The target is 4-hydroxyphenylacetate decarboxylase activating enzyme, or possibly one domain of it.

Target sequence: MEGTIFDIKEFSIHDGPGMRVTVFMKGCPLRCIWCHNPEGLKPRAQLLYRKNLCTHCGNCLLPCGHSECRPWKRCIHACANGCLAVSGQRVTEKETAEMVIQYNDFFNLSQGGVTISGGEPLLQADFVCALAKRLGGMHKAIQTSGYAEEETYQKVTDHFDLIMQDIKLADPEMHRKYAGVDNELILRNIAYLKRSGKQFVFRVPLIPGITDTDENLIQISKIAGDNPVELLKYNPLAGAKYDMLGMRFSLGEVRNREERFERFFRNAVLVE

Starting minibinder: MRKLTKEELERQLELVRRVGERRARKNPARREYFEKLFDNLERKARENVKDWEEVARLIFEFVRKMDAR

In silico complex, binder last:
């Protein structure tokens, strides 16, 4: 079974309990304007260009015989300054599991494991399920928006020990405006998750003026109830990857709101 | 298992070294700092080759410092 990933981060301490390896899946149906993983938006491989390293020498435009360079109409290997790279790699679940399993002893001692994240892992449900089966008894977490058909959500989450479910905006019009899709599927999958008996945590981004409003947090608190919530502060450095992809990051340097956000929730912790 | 053999320790340190190297390639400006952090981890870990809990704690501290700005 093949899938497309854009990164594997070993020894991650911010992507679930303990020390983890995080696998970043390519492709996402959402277009959150605050996304800090823009490589995950498109499902296919993309050329990265580090313009600040480019001397405009033209060497990458000279003909080369490398078959992997054909899609880019330039040689990705010719640059002496390392201006060009490809984001997106096709892998099998066997190859991916082999990369991850070598860290298992450390993860067991730290109560860690593997986290599947990205873009939206649910877009590659068959690969994610096959990978989860190969990981066996390792602790497995998935970070997801929950934007999928109910059958897909249920099938994939059955393979995971911890579901890290985002709740971004309660209002469907605001969700469409700032995240690119409405939240009906997400809310149905959250309702399923709450009755499923599975272990989960809600993740709530605190994006200034958008998701961190009193109105939104009050409504999200009603959705969350007594269930555990992680509140995620906005990282203004999210824009760095946008330039390499030729994209514009609209939020930039907005400042985090001064607030005790935990006050809106029955069971929340702030994560920096 | 609570006790760590010297061979197990060296295997784990090699994995951690590779992680540090990959992160240094993504952030070359911090390479010398990461190398010093790893040298310190390696020394402390070899002095404390008693159990997995102690080595895991040292590795967690190393990662935290490496990911700090």
């Amino acid at each position: 079974m093949e899938g497309t990933i854009f990164d594997i981060k070993e020894f991650s301490i911010h992507d679930g309990p303990g020390m983890r390896v995080t696998v970043f899946m390519k492709g996402c149906p959402l277009r959150c304007i605050w996304c800090h993983n823009p490589e995950g938006l498109k499902p296919r491989a993309q050329l990265l260009y580090r313009k600040n390293l480019c001397t405009h020498c033209g060497n990458c435009l000279l003909p080369c015989g490398h078959s992997e360079c054909r899609p880019w109409k330039r040689c990705i290997h010719a640059c002496a300054n390392g201006c060009l790279a490809v984001s997106g790699q096709r892998v099998t679940e066997k190859e991916t599991a082999e990369m991850v399993i070598q860290y298992n002893d450390f993860f067991n001692l730290s109560q860690g494991g593997v986290t599947i994240s990205g873009g939206e892992p649910l877009l590659q449900a068959d690969f994610v399920c096959a990978l989860a089966k190969r990981l066996g008894g390792m602790h497995k977490a998935i970070q997801t928006s929950g934007y999928a058909e109910e059958e897909t959500y249920q099938k994939v989450t059955d393979h995971f020990d911890l579901i890290m479910q985002d709740i971004k905006l309660a209002d469907p019009e605001m969700h469409r405006k700032y995240a690119g899709v409405d939240n009906e599927l997400i809310l149905r999958n959250i309702a399923y998750l709450k009755r499923s008996g599975k272990q989960f945590v809600f993740r709530v981004p605190l994006i200034p003026g958008i998701t961190d409003t009193d109105e939104n947090l009050i409504q999200i608190s009603k959705i969350a109830g007594d269930n555990p919530v992680e509140l995620l502060k906005y990282n203004p450095l999210a824009g760095a990857k946008y330039d390499m992809l030729g994209m514009r990051f609209s939020l930039g340097e907005v400042r985090n709101r001064e607030e005790r956000f935990e006050r809106f929730f029955r069971n929340a912790v702030l994560v920096e | 298992m609570r006790k760590l053999t010297k061979e197990e320790l060296e295997r784990q340190l090699e994995l951690v070294r590779r992680v540090g190297e990959r992160r240094a390639r993504k952030n070359p400006a911090r390479r010398e700092y990461f190398e010093k952090l790893f040298d310190n981890l390696e020394r402390k870990a070899r002095e404390n080759v008693k159990d997995w809990e102690e080595v895991a704690r040292l590795i967690f501290e190393f990662v935290r410092k490496m990911d700090a700005r």

Every structure and binding effect described here comes from prediction rather than measurement.

## Q12R and F60I

Is a mutant carrying Q12R and F60I predicted to bind more strongly than the starting design? Yes, more strongly. The start has no reliable placement on the target. Now R12, in the binder's first helix, forms a salt bridge with target D105 and rests against F106, while I60, in the third helix, meets target M19. Either swap could help anchor the binder. This mutant becomes the parent, the best design so far, on which the next is built.

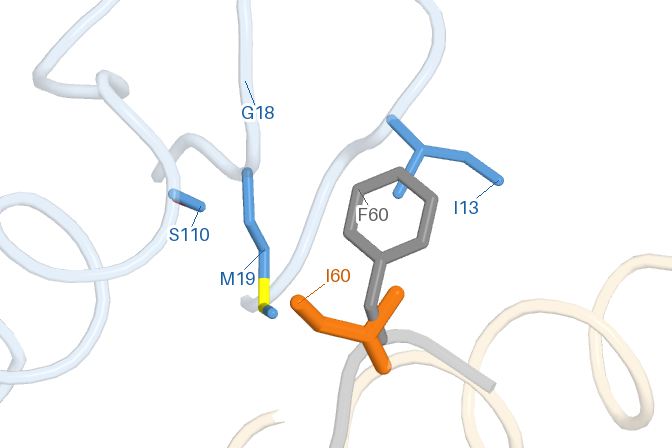
F60I beside target I13, G18, M19 and S110, with the old side chain gray, the new one orange and target residues blue. The close-ups each come from a single predicted structure, whose polar contacts are dashed; the discussion ignores those that don't recur across predictions.

## R2Q, R23V and I59R

Do R2Q, R23V and I59R gain or lose predicted affinity? They lose a great deal, and the placement becomes uncertain. In the parent, R2 pairs with target D105, R23 hydrogen-bonds to the backbone of target E10 and F11, and I59 lies against target F106. Valine's side chain cannot make those hydrogen bonds, and arginine at 59 brings charge to a nonpolar contact, so there are several possible causes.

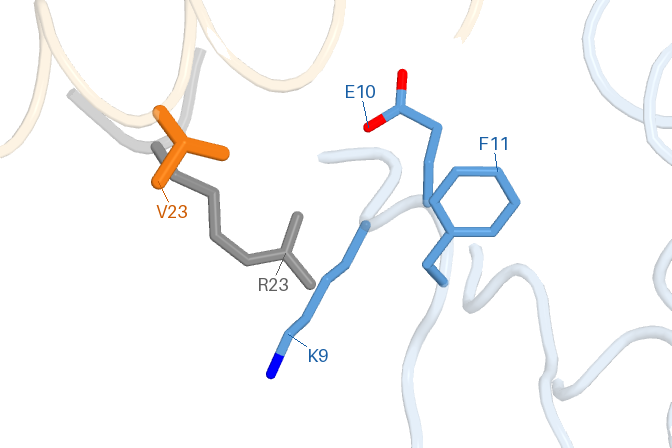
R23V, laid onto the parent's pose, near target K9, E10 and F11.

## R2K and L15Y

Would R2K with L15Y make a stronger or a weaker candidate? Weaker, the prediction suggests, with no dependable pose. Lysine keeps the charge that pairs with target D105, though with a different reach. L15 only grazes target Q102, Y103 and F106, and tyrosine may fit poorly there.

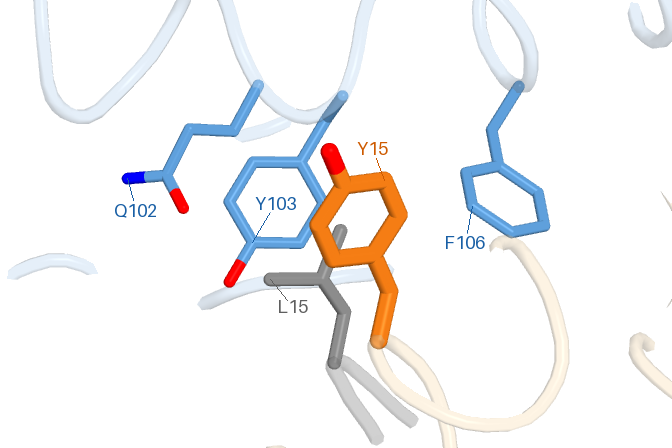
L15Y beside target Q102, Y103 and F106.

## L15I, R22Q and R23F

Is binding lost with L15I, R22Q and R23F? Yes, predicted binding declines sharply, and no clear pose remains. Glutamine cannot replace the salt bridge from R22 to target E10, nor phenylalanine the hydrogen bonds of R23. Those losses could explain the result, whatever isoleucine does.

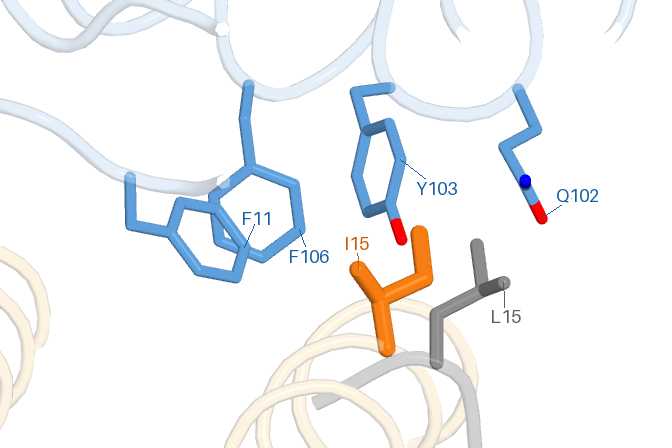
L15I beside target F11, Q102, Y103 and F106.

## M1Q and G20A

Are M1Q and G20A a gain, a loss or neutral for predicted binding? Neutral. Neither position holds a steady contact with the target before or after. Binder L15 settles against target F106, but with no evident benefit, and the parent stays.

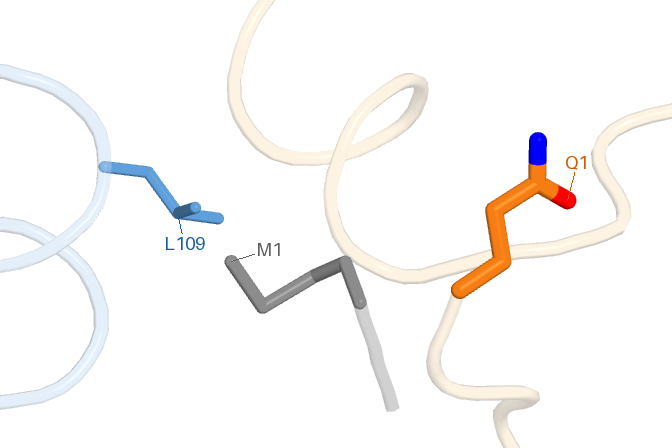
M1Q shown with target L109.

## L15V and R22Y

Is the mutant with L15V and R22Y expected to bind more strongly than the parent? No, far more weakly, and its position is unresolved. Valine shortens a side chain that only just reaches the target, while tyrosine removes the charge facing target E10. Either could be responsible.

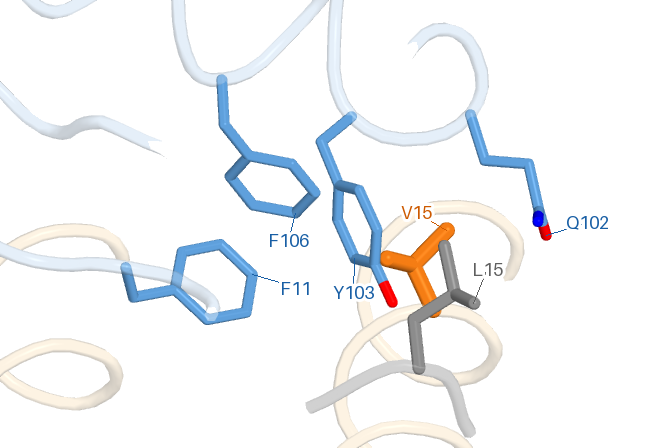
L15V beside target F11, Q102, Y103 and F106.

## W52Y and D67F

Does computed affinity rise or fall with W52Y and D67F? It falls steeply, and the binder cannot be placed reliably. The parent's W52 lies across target D105, F106 and L109, and D67 brushes target K9, F11 and I13. Removing an acid near a lysine may be costly, but we cannot separate that from the change of ring.

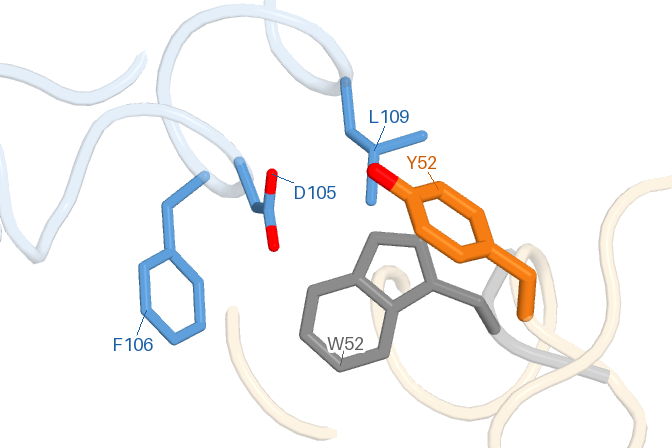
W52Y, laid onto the parent's pose, near target D105, F106 and L109.

## A56M and I60F

Would A56M with I60F be a stronger or a weaker candidate? Much stronger, by prediction. Where alanine reaches only target L109, methionine also reaches F106. The restored F60 spreads beyond target M19 to I13, G18 and S110. Binder L15 also gains contact with target F106 as W52 loses it.

The larger side chains appear to cover this mostly nonpolar surface better. Since the start also has F60, its value probably depends on the rest of the binder. This mutant is the new parent.

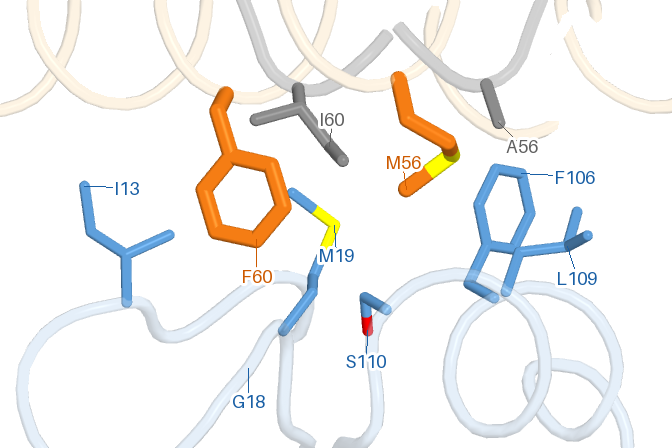
I60F and A56M beside target I13, G18, M19, F106, L109 and S110.

## W52Y and M56N

Is binding lost with W52Y and M56N? Yes, a large decline is predicted. Both positions still touch target L109, but the shorter, polar N56 misses F106. Binder L15 and V16 lose F106 too, so poorer burial of that ring is a plausible cause.

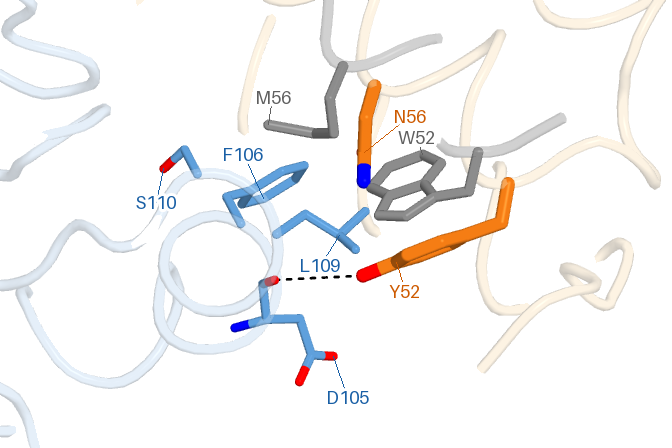
M56N and W52Y beside target D105, F106, L109 and S110.

## V16T, D51T and W52P

Should we call V16T, D51T and W52P a gain, a loss or neutral? A predicted gain. T16 keeps target F11 but gives up F106, loop position 51 still makes no lasting contact, and P52 touches target L109 as tryptophan does. Elsewhere, binder M56 adds target M19 and R23 leans against target K9. These contacts do not clearly explain the gain, but position 52 evidently can do without a large ring. All three swaps carry forward.

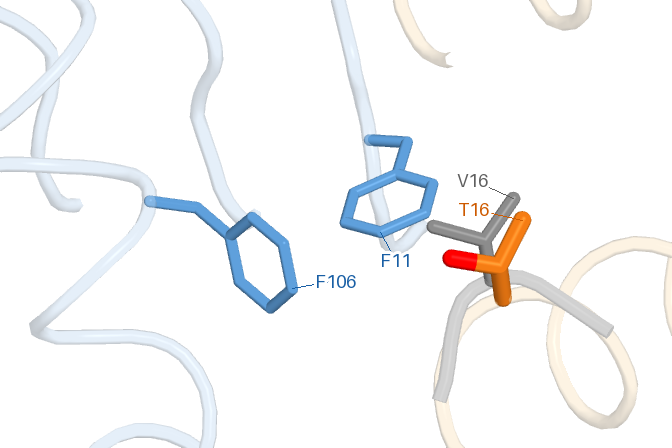
V16T beside target F11 and F106.

## M56N and F60L

Is the mutant with M56N and F60L a stronger predicted binder than the parent? No, it is much weaker. N56 retains target L109 but loses M19 and F106, while L60 retains target M19 but loses I13 and S110. Both swaps shrink the nonpolar contact, which probably accounts for the drop.

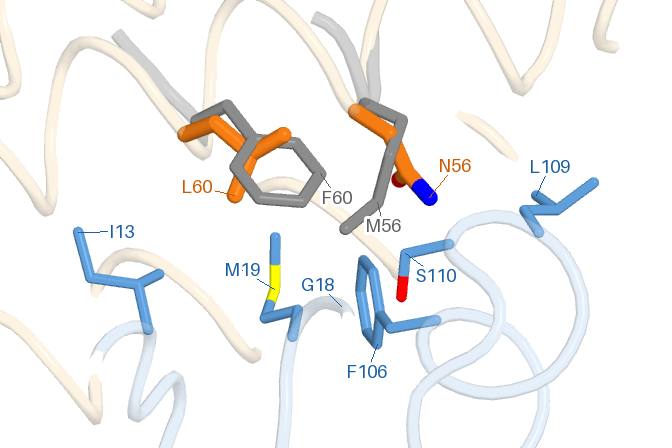
M56N and F60L beside target I13, G18, M19, F106, L109 and S110.

## E8Q, P52S and V55F

Do E8Q, P52S and V55F gain or lose affinity in the model? They gain. Position 8 has no steady target contact either way, and S52 keeps proline's contact with target L109. F55 just reaches target F106, which valine does not, while binder I59 loses that contact. Such small shifts leave the reason unclear. This mutant becomes the parent.

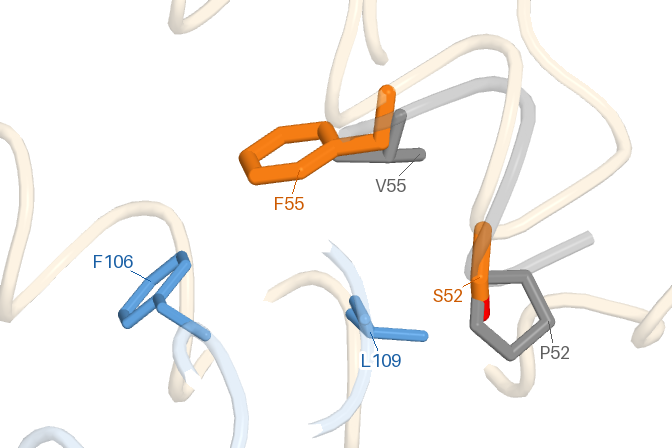
P52S and V55F beside target F106 and L109.

## R12K and R23E

Would R12K with R23E be a stronger or a weaker candidate? It is predicted to be weaker. K12 preserves both the salt bridge to target D105 and the contact with F106. E23, however, loses the hydrogen bonds to the backbone of target E10 and F11 and puts a negative charge beside E10. That makes R23E the likelier cause, even though arginine itself sits near the positive target K9. New contacts from binder K26, P28 and F55 do not make up the difference.

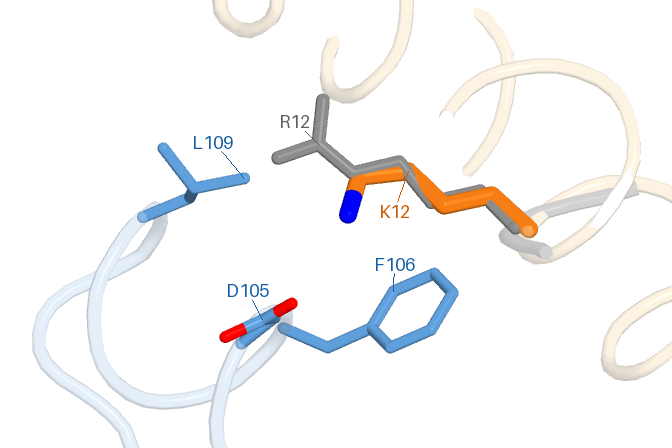
R12K beside target D105, F106 and L109.

## R2K, R22P and R25M

Is binding lost with R2K, R22P and R25M? Yes, modelled binding declines greatly. Position 2 now has no steady target contact with either residue, and M25 gives up only a glancing touch on target R50. P22 removes the salt bridge to target E10 and may distort the first helix, which would fit binder V19 losing target Y103.

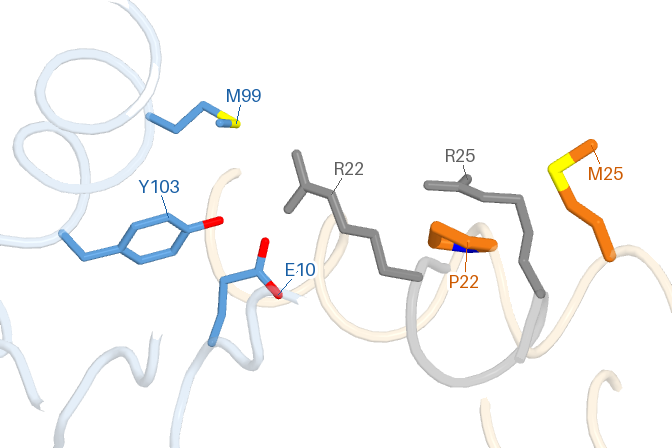
R22P and R25M shown with target E10, M99 and Y103.

## M56F and D67P

Are M56F and D67P a predicted gain, a loss or neutral? A large loss. F56 keeps target M19 and adds S110 but loses F106 and L109, suggesting that a rigid ring cannot follow methionine's path. P67 drops the salt bridge that D67 makes with target K9 in this parent, and binder R23 loses its hydrogen bond to target F11. Both swaps may contribute.

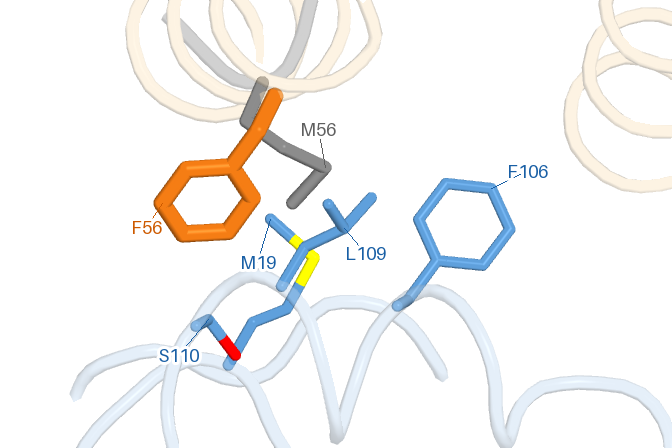
M56F beside target M19, F106, L109 and S110.

## What the target asks of a binder

The best design overall is the mutant made with E8Q, P52S and V55F. It has a confidently modelled interface and is predicted to bind far better than the start, from which it differs by E8Q, Q12R, V16T, D51T, W52S, V55F and A56M.

Final sequence: MRKLTKEQLERRLELTRRVGERRARKNPARREYFEKLFDNLERKARENVKTSEEFMRLIFEFVRKMDAR

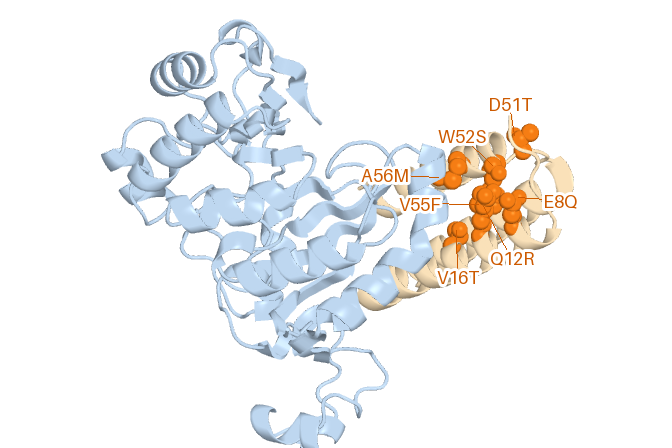
The final complex, with the target pale blue, the binder pale orange and side chains that differ from the start as orange spheres.

Because every mutant combines swaps, the preferences at single positions are inferences. In the third helix, the predictions favor a long, flexible, nonpolar M56 across target M19, F106 and L109, and an aromatic F60 over target I13, G18, M19 and S110. Binder I59 and V63 extend this nonpolar surface to target F11, and a small residue suffices at 52. In the first helix, L15, T16 and V19 together cover target F11, Y103 and F106.

Around this core, the predictions favor complementary charges: binder R12 with target D105, R22 with E10, K26 with D7, and D67 with K9. Binder R23 adds hydrogen bonds to the target's backbone.

They disfavor mutants that replace L15, R22, R23 or D67, put asparagine or phenylalanine at 56, bring charge to 59, or place proline in the helices at 22 or 67.